User: How does this starting nanobody sit on its target, an epoxyqueuosine reductase from Clostridia?

Target: MASNAEILKEKIIEWGASKVAFANAGDYLPAYFKNLKYAVSIAVRLSDAIIDEIKDAPTHTYFHHYKAVNALIDNITLRASLLIQDWGYLAAAIPASQTVKTSEDLYTGIFQHKTAANLSGLGWIGKSGLLITPEYGPRVRLGTILTDMELPGTEDIHNTDCKGCNICKIACPAMAITGKNWYKGVQRSEIIDAEACSKYMNTNFKHIGRGSVCGICMNVCPHGKNINKRKMERV

Starting nanobody: QVQLVESGGGLVQAGGSLRLSCAASGITLSSFYTAWYRQDPGKQRALVARISEGGSTNYDDSVKGRFTISRDNAKNTVHLQMNSLKPEDTAVYYCNAVYPSERTEYWGQGTQVTVSS

Predicted structure:
């Protein structure tokens, strides 16, 4: 008989996620959700063709793709949370969108997705502040469900694999990326100046999604451009 | 074989100007992100200015309004015009070229800039 965790993982993949994994996120959660200490972390792969179009600015195509993938994530996390509730547990789907406007919740929400993904073993946090997967590099959108339903063990992947690479640092037009490797316990401001990044987008990319998207650091990351991996995936 | 060769450094009095040049061979700079870094003895290289393959420019706050990066695609060179120089600008200046989405990065040997008070 399949466990609740196995059934949940199968459903999430069936509903359109590219990856799913589980973590105990207790100490990293906002106080509002402190009793929902287990996390379901999902990733949905982005279109390489769309990300490759990004040069010095986001594109309208990327903004539409970003919205469509976030809507898919919200649909998946909603369905998953309702299934967990039907099993008798509490669950909260965290919004995928970075455009939710409360100053603390916006930054906390972004950090939580990457934190849950890292703790669950989906990837490492790069110098760009993005979650980098082995399979797709940073070319994913992330979703999180928080629950009190106990989930099985997790792979603990806290190490960075950026090493000496600084491509995202030179490419960032906000000059917001410090070039430091991420480590457990690092302050976000030691890795990326989130305020400078947000201000640059709002000032210079207002005509695309009201300055809510960029994608330059995602485009330039070598981990997202693995030509040999794409050739092996063709069927 | 790829080379980046900096020139134009030297000694200048505070308030003066210098123009640094970086000549590239073996690569086409218009396909690269190109930058100027500077380094004080015993410290890490700091990003001063950069220009994207599409020509978009950005500067560190300490040099905004005083320094201008530009690229001459016909001569395959990148320049740093440094005006209103200060003693704090004294450093070795390095040219750097980075190809997007690949771990391909090139550095020049550096050129000394010394600003006397």
């Amino acid at each position: 008989m399949a466990s609740n965790a196995e059934i949940l993982k199968e459903k999430i993949i069936e509903w359109g996620a590219s990856k799913v994994a589980f973590a105990n996120a207790g100490d990293y959660l906002p106080a509002y959700f402190k009793n929902l200490k287990y996390a379901v972390s999902i990733a949905v792969r982005l279109s390489d063709a769309i990300i490759d179009e990004i040069k010095d600015a986001p594109t309208h195509t990327y903004f539409h793709h970003y919205k469509a993938v976030n809507a898919l994530i919200d649909n998946i996390t909603l369905r998953a949370s309702l299934l967990i509730q039907d099993w008798g547990y509490l669950a909260a789907a965290i919004p995928a969108s970075q455009t939710v406007k409360t100053s603390e919740d916006l930054y906390t929400g972004i950090f939580q997705h990457k934190t849950a993904a890292n703790l669950s073993g989906l990837g490492w946090i790069g110098k760009s502040g993005l979650l980098i997967t082995p399979e797709y590099g940073p070319r994913v959108r992330l979703g999180t469900i928080l629950t009190d339903m106990e989930l099985p063990g997790t792979e603990d992947i806290h190490n960075t694999d950026c090493k000496g690479c600084n491509i995202c640092k030179i490419a960032c037009p906000a000059m917001a990326i410090t070039g430091k490797n991420w480590y457990k316990g690092v302050q976000r401001s030691e890795i990326i100046d989130a305020e400078a990044c947000s201000k640059y987008m709002n000032t210079n990319f207002k005509h695309i999604g009201r300055g809510s998207v960029c994608g330059i650091c995602m485009n330039v990351c070598p981990h997202g451009k693995n030509i040999n991996k794409r050739k092996m995936e063709r069927v | 074989q790829v080379q980046l060769v900096e020139s134009g450094g030297g000694l200048v009095q505070a308030g003066g100007s210098l123009r640094l040049s970086c000549a590239a061979s073996g690569i086409t700079l218009s396909s690269f992100y190109t930058a100027w870094y500077r380094q004080d003895p015993g410290k890490q290289r700091a990003l001063v200015a950069r220009i994207s393959e599409g020509g978009s420019t950005n500067y560190d706050d300490s040099v905004k309004g005083r320094f201008t990066i530009s690229r001459d695609n016909a001569k395959n060179t990148v320049h740093l015009q440094m005006n209103s120089l200060k003693p704090e600008d004294t450093a070795v200046y390095y040219c750097n070229a980075v190809y997007p989405s690949e771990r391909t990065e090139y550095w020049g040997q550096g050129t000394q800039v010394t600003v006397s008070s």

Reply: All structures and binding effects here are computed predictions, not laboratory measurements. Numbering runs sequentially along each chain, without an antibody scheme.

The binder's Tyr33 and Ala35 in CDR1, with Val98 in CDR3, cover a helical hydrophobic patch formed by the target's Ile167, Ile170, Ala171 and Val220. CDR2 and framework Leu47 face target loops carrying Asp56, Pro173 and Met175, while CDR3 extends toward the target's Pro222 and Lys225. This design is our first reference, and any candidate predicted to bind better takes its place.

User: In the binder, Tyr33 lies against target Ile170, Ala171 and Val220, Ala35 against Ile170, and Ser56 against Asp56, while Tyr59 grazes Met175. Would a candidate with Tyr33Met, Ala35Tyr, Ser56Lys and Tyr59Ile be preferred over the reference?

Reply: No, the reference is predicted to bind far better. The candidate has no reliable pose. Losing an aromatic ring and crowding position 35 could both disrupt packing, but no single mutation can be blamed.

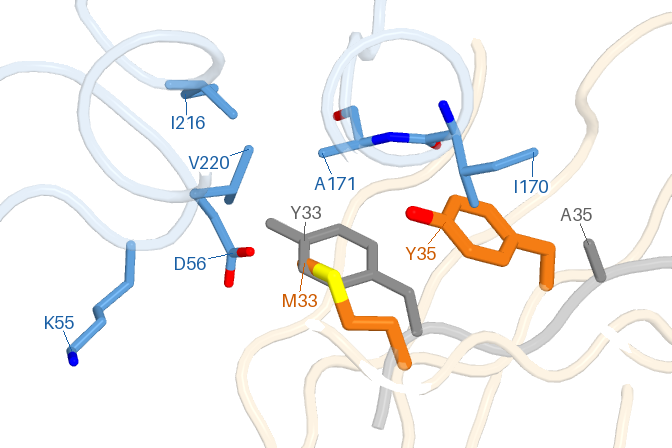
Tyr33Met and Ala35Tyr with target Ile170, Ala171 and Val220; close-ups show old side chains in gray, new ones in orange and target residues in blue. Dashes in these pictures mark polar contacts in a single prediction; the discussion ignores those that don't recur across predictions.

User: Glu102 in CDR3 only brushes target Ile167 and Pro222. Is binding lost with Glu102Asp?

Reply: Yes, predicted binding declines sharply. The shorter aspartate still brushes Pro222, and the binder's Arg50 and Arg103 gain contact with target Ile170 and Cys165, respectively. These small shifts don't explain so large a loss.

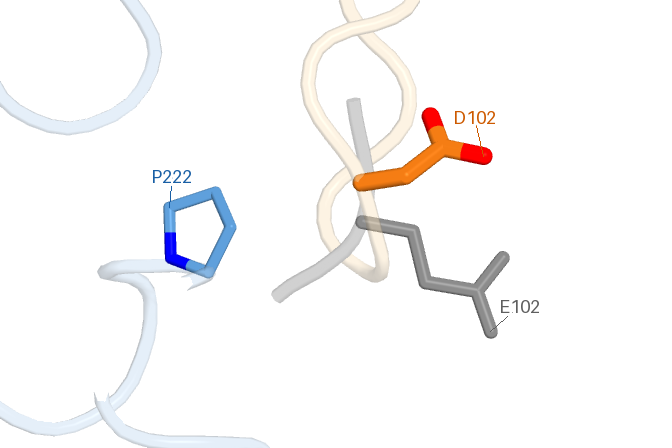
Glu102Asp with target Pro222.

User: Arg50 in CDR2 hydrogen-bonds to the target backbone at Ile170 and Ala171 and rests on Pro173. Is Arg50Ser likely to be harmful?

Reply: Yes, it is predicted to be very harmful, and no dependable pose emerges. Arginine can reach backbone carbonyls and donate hydrogen bonds to them; serine is probably too short to provide that anchor.

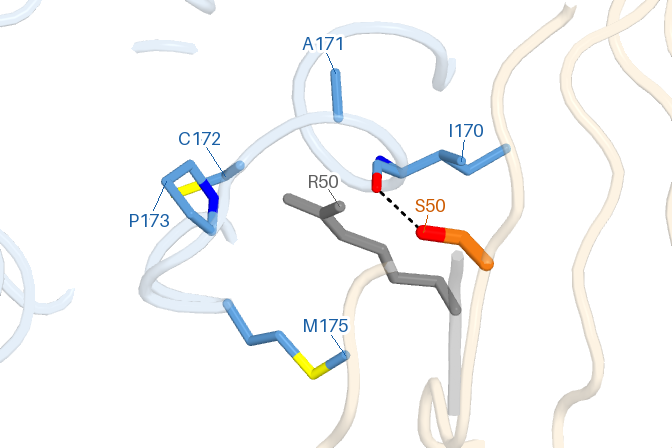
Arg50Ser with the target stretch from Ile170 to Pro173, and Met175.

User: Asn58 in CDR2 sits against target Pro173 and hydrogen-bonds to its backbone. Could you say whether Asn58Gly is favourable?

Reply: It is predicted to be favourable, and becomes the reference. Glycine only skims Pro173 and Met175, but the binder's Leu47 now meets target Lys169, and Arg50 meets Met175. Removing the side chain may let its neighbours settle closer, outweighing the lost hydrogen bond.

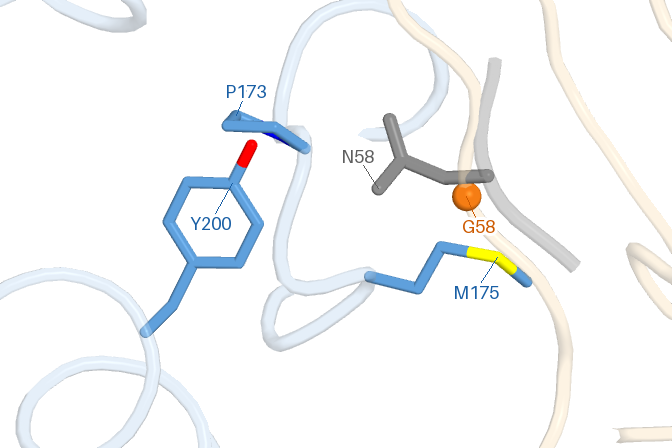
Asn58Gly with target Pro173, Met175 and Tyr200.

User: In CDR3, Val98 contacts target Ile167 and Ile170, and Tyr99 grazes Ile167. Ser101 has a backbone-to-backbone hydrogen bond with Val220 and touches Lys225. Arg103 lies against Cys165 and Pro222 and hydrogen-bonds to His223. Would Val98Leu, Tyr99Trp, Ser101Thr and Arg103Thr together beat the reference?

Reply: No, the reference has much better predicted binding. Leu98 keeps the isoleucine contacts, but Trp99 finds no stable partner, Thr101 only grazes Lys225, and Thr103 retains just Pro222. The loop seems to give up hydrogen bonds without gaining packing, though the individual effects can't be separated.

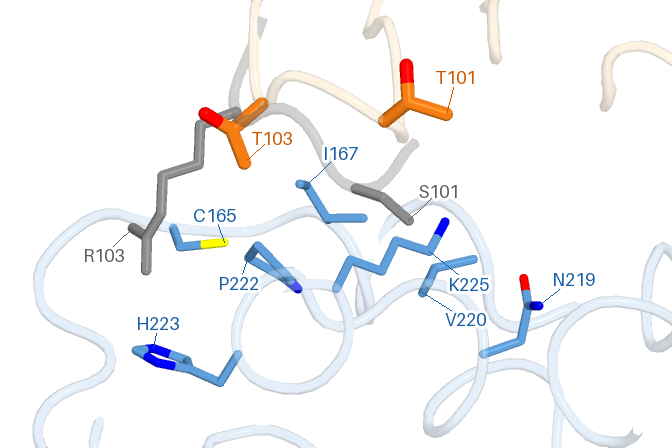
Arg103Thr and Ser101Thr with target Val220, Pro222, His223 and Lys225.

User: The binder's Ser56, in CDR2, rests against the target's Asp56. Does binding suffer with Ser56His?

Reply: Yes, it declines in the predictions. Histidine keeps the contact and even adds a hydrogen bond to the aspartate. Its ring may be too bulky here, though the contacts don't show why it loses.

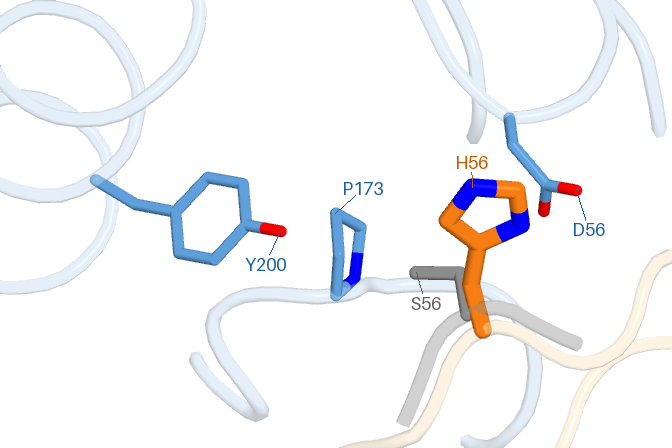
Ser56His with target Asp56, Pro173 and Tyr200.

User: Ala35 in CDR1 sits against target Ile170. Is Ala35Met likely to hurt binding?

Reply: Yes, the expected harm is large, with no trustworthy pose. Methionine suits hydrophobic surfaces, but Ile170 probably leaves room for little more than a methyl group. That also fits the earlier candidate containing Ala35Tyr.

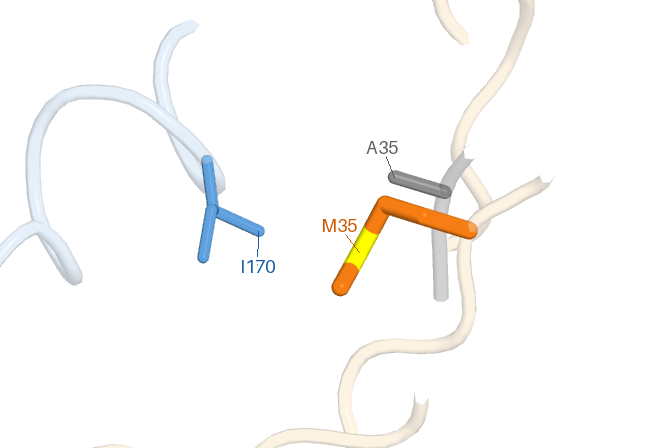
Ala35Met with target Ile170.

User: Gly54 in CDR2 makes glancing contact with target Asp56. Is Gly54Asn a favourable change?

Reply: No, it is predicted to be unfavourable, although asparagine hydrogen-bonds to Asp56. The turn may need glycine's backbone freedom, and an exposed hydrogen bond often gains little because water offers the same.

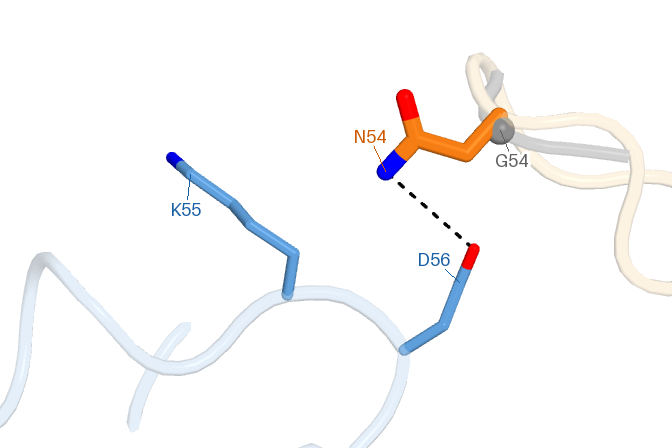
Gly54Asn with target Lys55 and Asp56.

User: Back at the binder's Ser56, which touches target Asp56, would Ser56Val be preferred over the reference?

Reply: Yes, it is predicted to bind better, so it joins Asn58Gly in the new reference. Valine still leans on Asp56, and the binder's Ser101 gains packing against target Val220. A compact, branched side chain may fit better than histidine and steady the CDR2 strand.

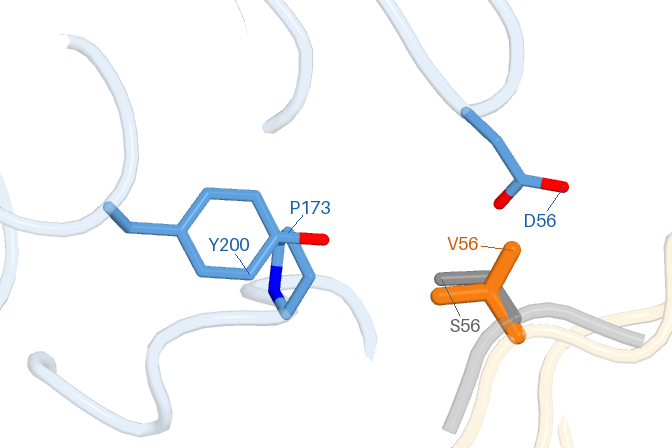
Ser56Val with target Asp56, Pro173 and Tyr200.

User: Ser101 in CDR3 now hydrogen-bonds to the target backbone at Asn219 and Val220, and lies against Val220 and Lys225. Is binding lost with Ser101Asp?

Reply: No, predicted binding is about the same, and the reference stays. Aspartate forms a salt bridge with Lys225 but gives up the hydrogen bonds and the Val220 packing. The gain and losses plausibly cancel.

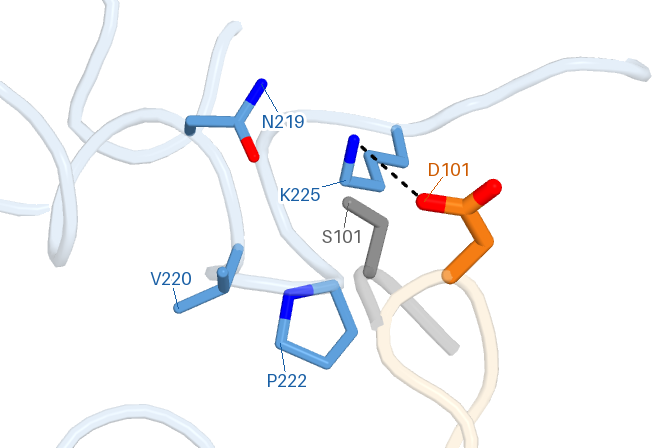
Ser101Asp with target Asn219, Val220, Pro222 and Lys225.

User: The binder's Tyr33 covers target Ile170, Ala171 and Val220. Gly58 skims Pro173 and Met175, Tyr59 grazes Met175, and Arg103 touches Pro222 and hydrogen-bonds to His223. Are Tyr33Ser, Gly58Pro, Tyr59Arg and Arg103Lys together likely to be harmful?

Reply: Yes, very harmful in the predictions, which give no convincing pose. Serine could leave the hydrophobic patch uncovered, and proline could distort the CDR2 strand, but neither is tested alone.

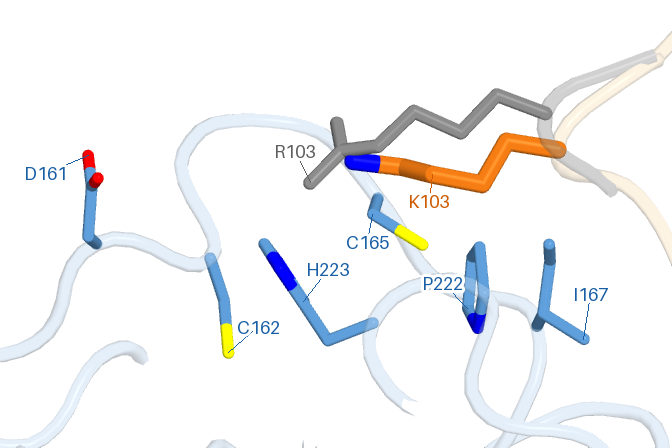
Arg103Lys, with the variant laid onto the earlier design's pose, beside target Cys165, Pro222 and His223.

User: Ser52 in CDR2 hydrogen-bonds to target Asp56. Would you call Ser52Asn favourable?

Reply: No, it is predicted to be strongly unfavourable, and the pose becomes uncertain. Asparagine can also donate hydrogen bonds, so the likely problem is geometry: the short hydroxyl fits a gap that the larger amide may not.

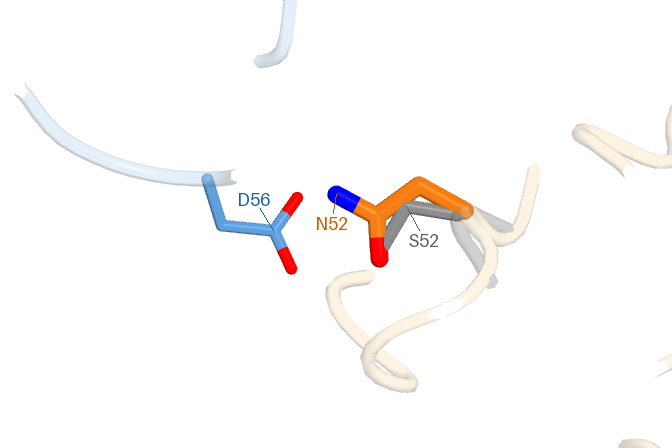
Ser52Asn, with the variant laid onto the earlier design's pose, beside target Asp56.

User: Thr34 in CDR1 brushes target Ile170, and Pro100 in CDR3 has no lasting contact. Ser101 engages Asn219, Val220 and Lys225, while Arg103 engages Pro222 and His223. Would a candidate with Thr34Asn, Pro100Val, Ser101Glu and Arg103Ala be preferred?

Reply: Yes, it is expected to bind better, and all four mutations enter the reference. Val100 nestles against target Ile167 and Val220, and Glu101 forms salt bridges with Lys55 and Lys225. Ala103 keeps the Pro222 contact, and Asn34 still just brushes Ile170. The hydrogen bonds from positions 101 and 103 disappear, as does Tyr33's packing on Val220.

New hydrophobic contact and glutamate's longer reach than aspartate may more than compensate, though the credit belongs to the set.

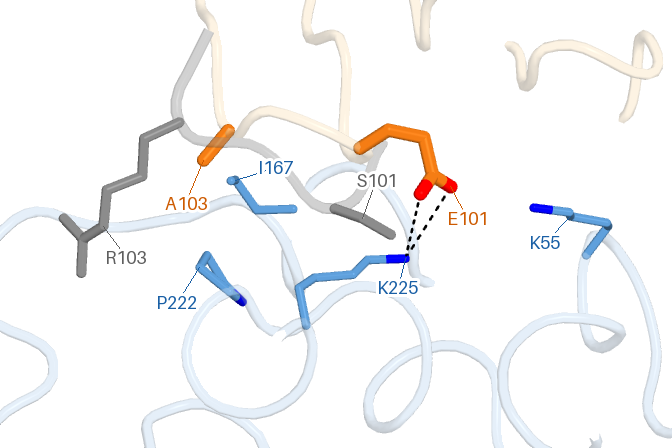
Ser101Glu and Arg103Ala, with the old binder laid onto the new pose, beside target Lys55, Ile167, Pro222 and Lys225.

User: The binder's Asn34 grazes target Ile170, Gly55 grazes Asp56, Val56 rests on Asp56, and Val100 contacts Ile167 and Val220. Is binding lost with Asn34Phe, Gly55Arg, Val56Glu and Val100Ile?

Reply: Yes, modelled binding declines. Phe34 still only grazes Ile170, Arg55 finds no steady partner, Glu56 puts negative charge beside target Asp56, and Ile100 keeps Val220 but loses Ile167. The binder also loses Arg50's contact with Pro173 and Glu101's salt bridge to Lys55. Charge repulsion and poorer packing may both contribute.

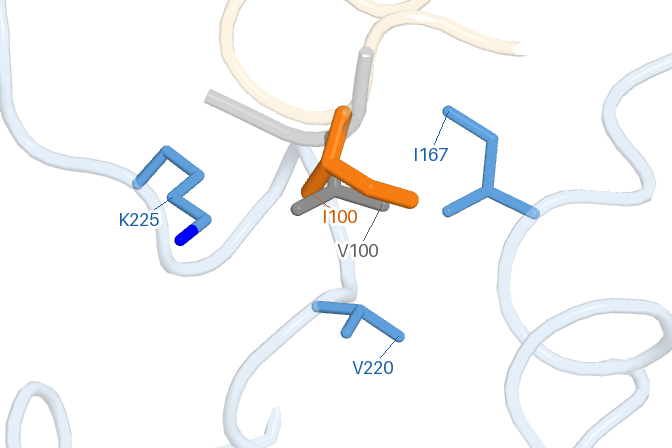
Val100Ile with target Ile167, Val220 and Lys225.

User: Which design is best overall?

Reply: The one carrying Thr34Asn, Ser56Val, Asn58Gly, Pro100Val, Ser101Glu and Arg103Ala. It has a confidently modelled interface and is predicted to bind far better than the starting design.

Final nanobody: QVQLVESGGGLVQAGGSLRLSCAASGITLSSFYNAWYRQDPGKQRALVARISEGGVTGYDDSVKGRFTISRDNAKNTVHLQMNSLKPEDTAVYYCNAVYVEEATEYWGQGTQVTVSS

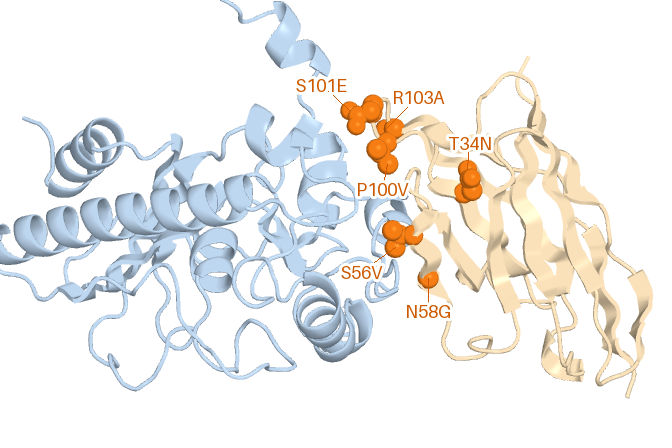
The whole final complex, with the target in pale blue, the binder in pale orange and side chains that differ from the start as orange spheres.

User: What does this target want from a binder?

Reply: The predictions favor close hydrophobic cover of the target's Ile167, Ile170, Ala171 and Val220, supplied by aromatic Tyr33, small Ala35 and valines at 98 and 100. They favor Arg50 for reaching the target backbone, and glycine at 58, apparently letting Arg50 and Leu47 settle around target Met175.

Facing the target's Asp56, they favor serine at 52, glycine at 54 and compact valine at 56. Glu101 pairs with target Lys55 and Lys225, and Ala103 rests on Pro222, although these two and Val100 are supported only as part of a group.

The predictions argue against enlarging binder positions 35 or 52, shortening Arg50 or Glu102, and probably adding negative charge beside the target's Asp56. Extra hydrogen bonds to that aspartate do not pay off in these candidates, where fit seems to matter more.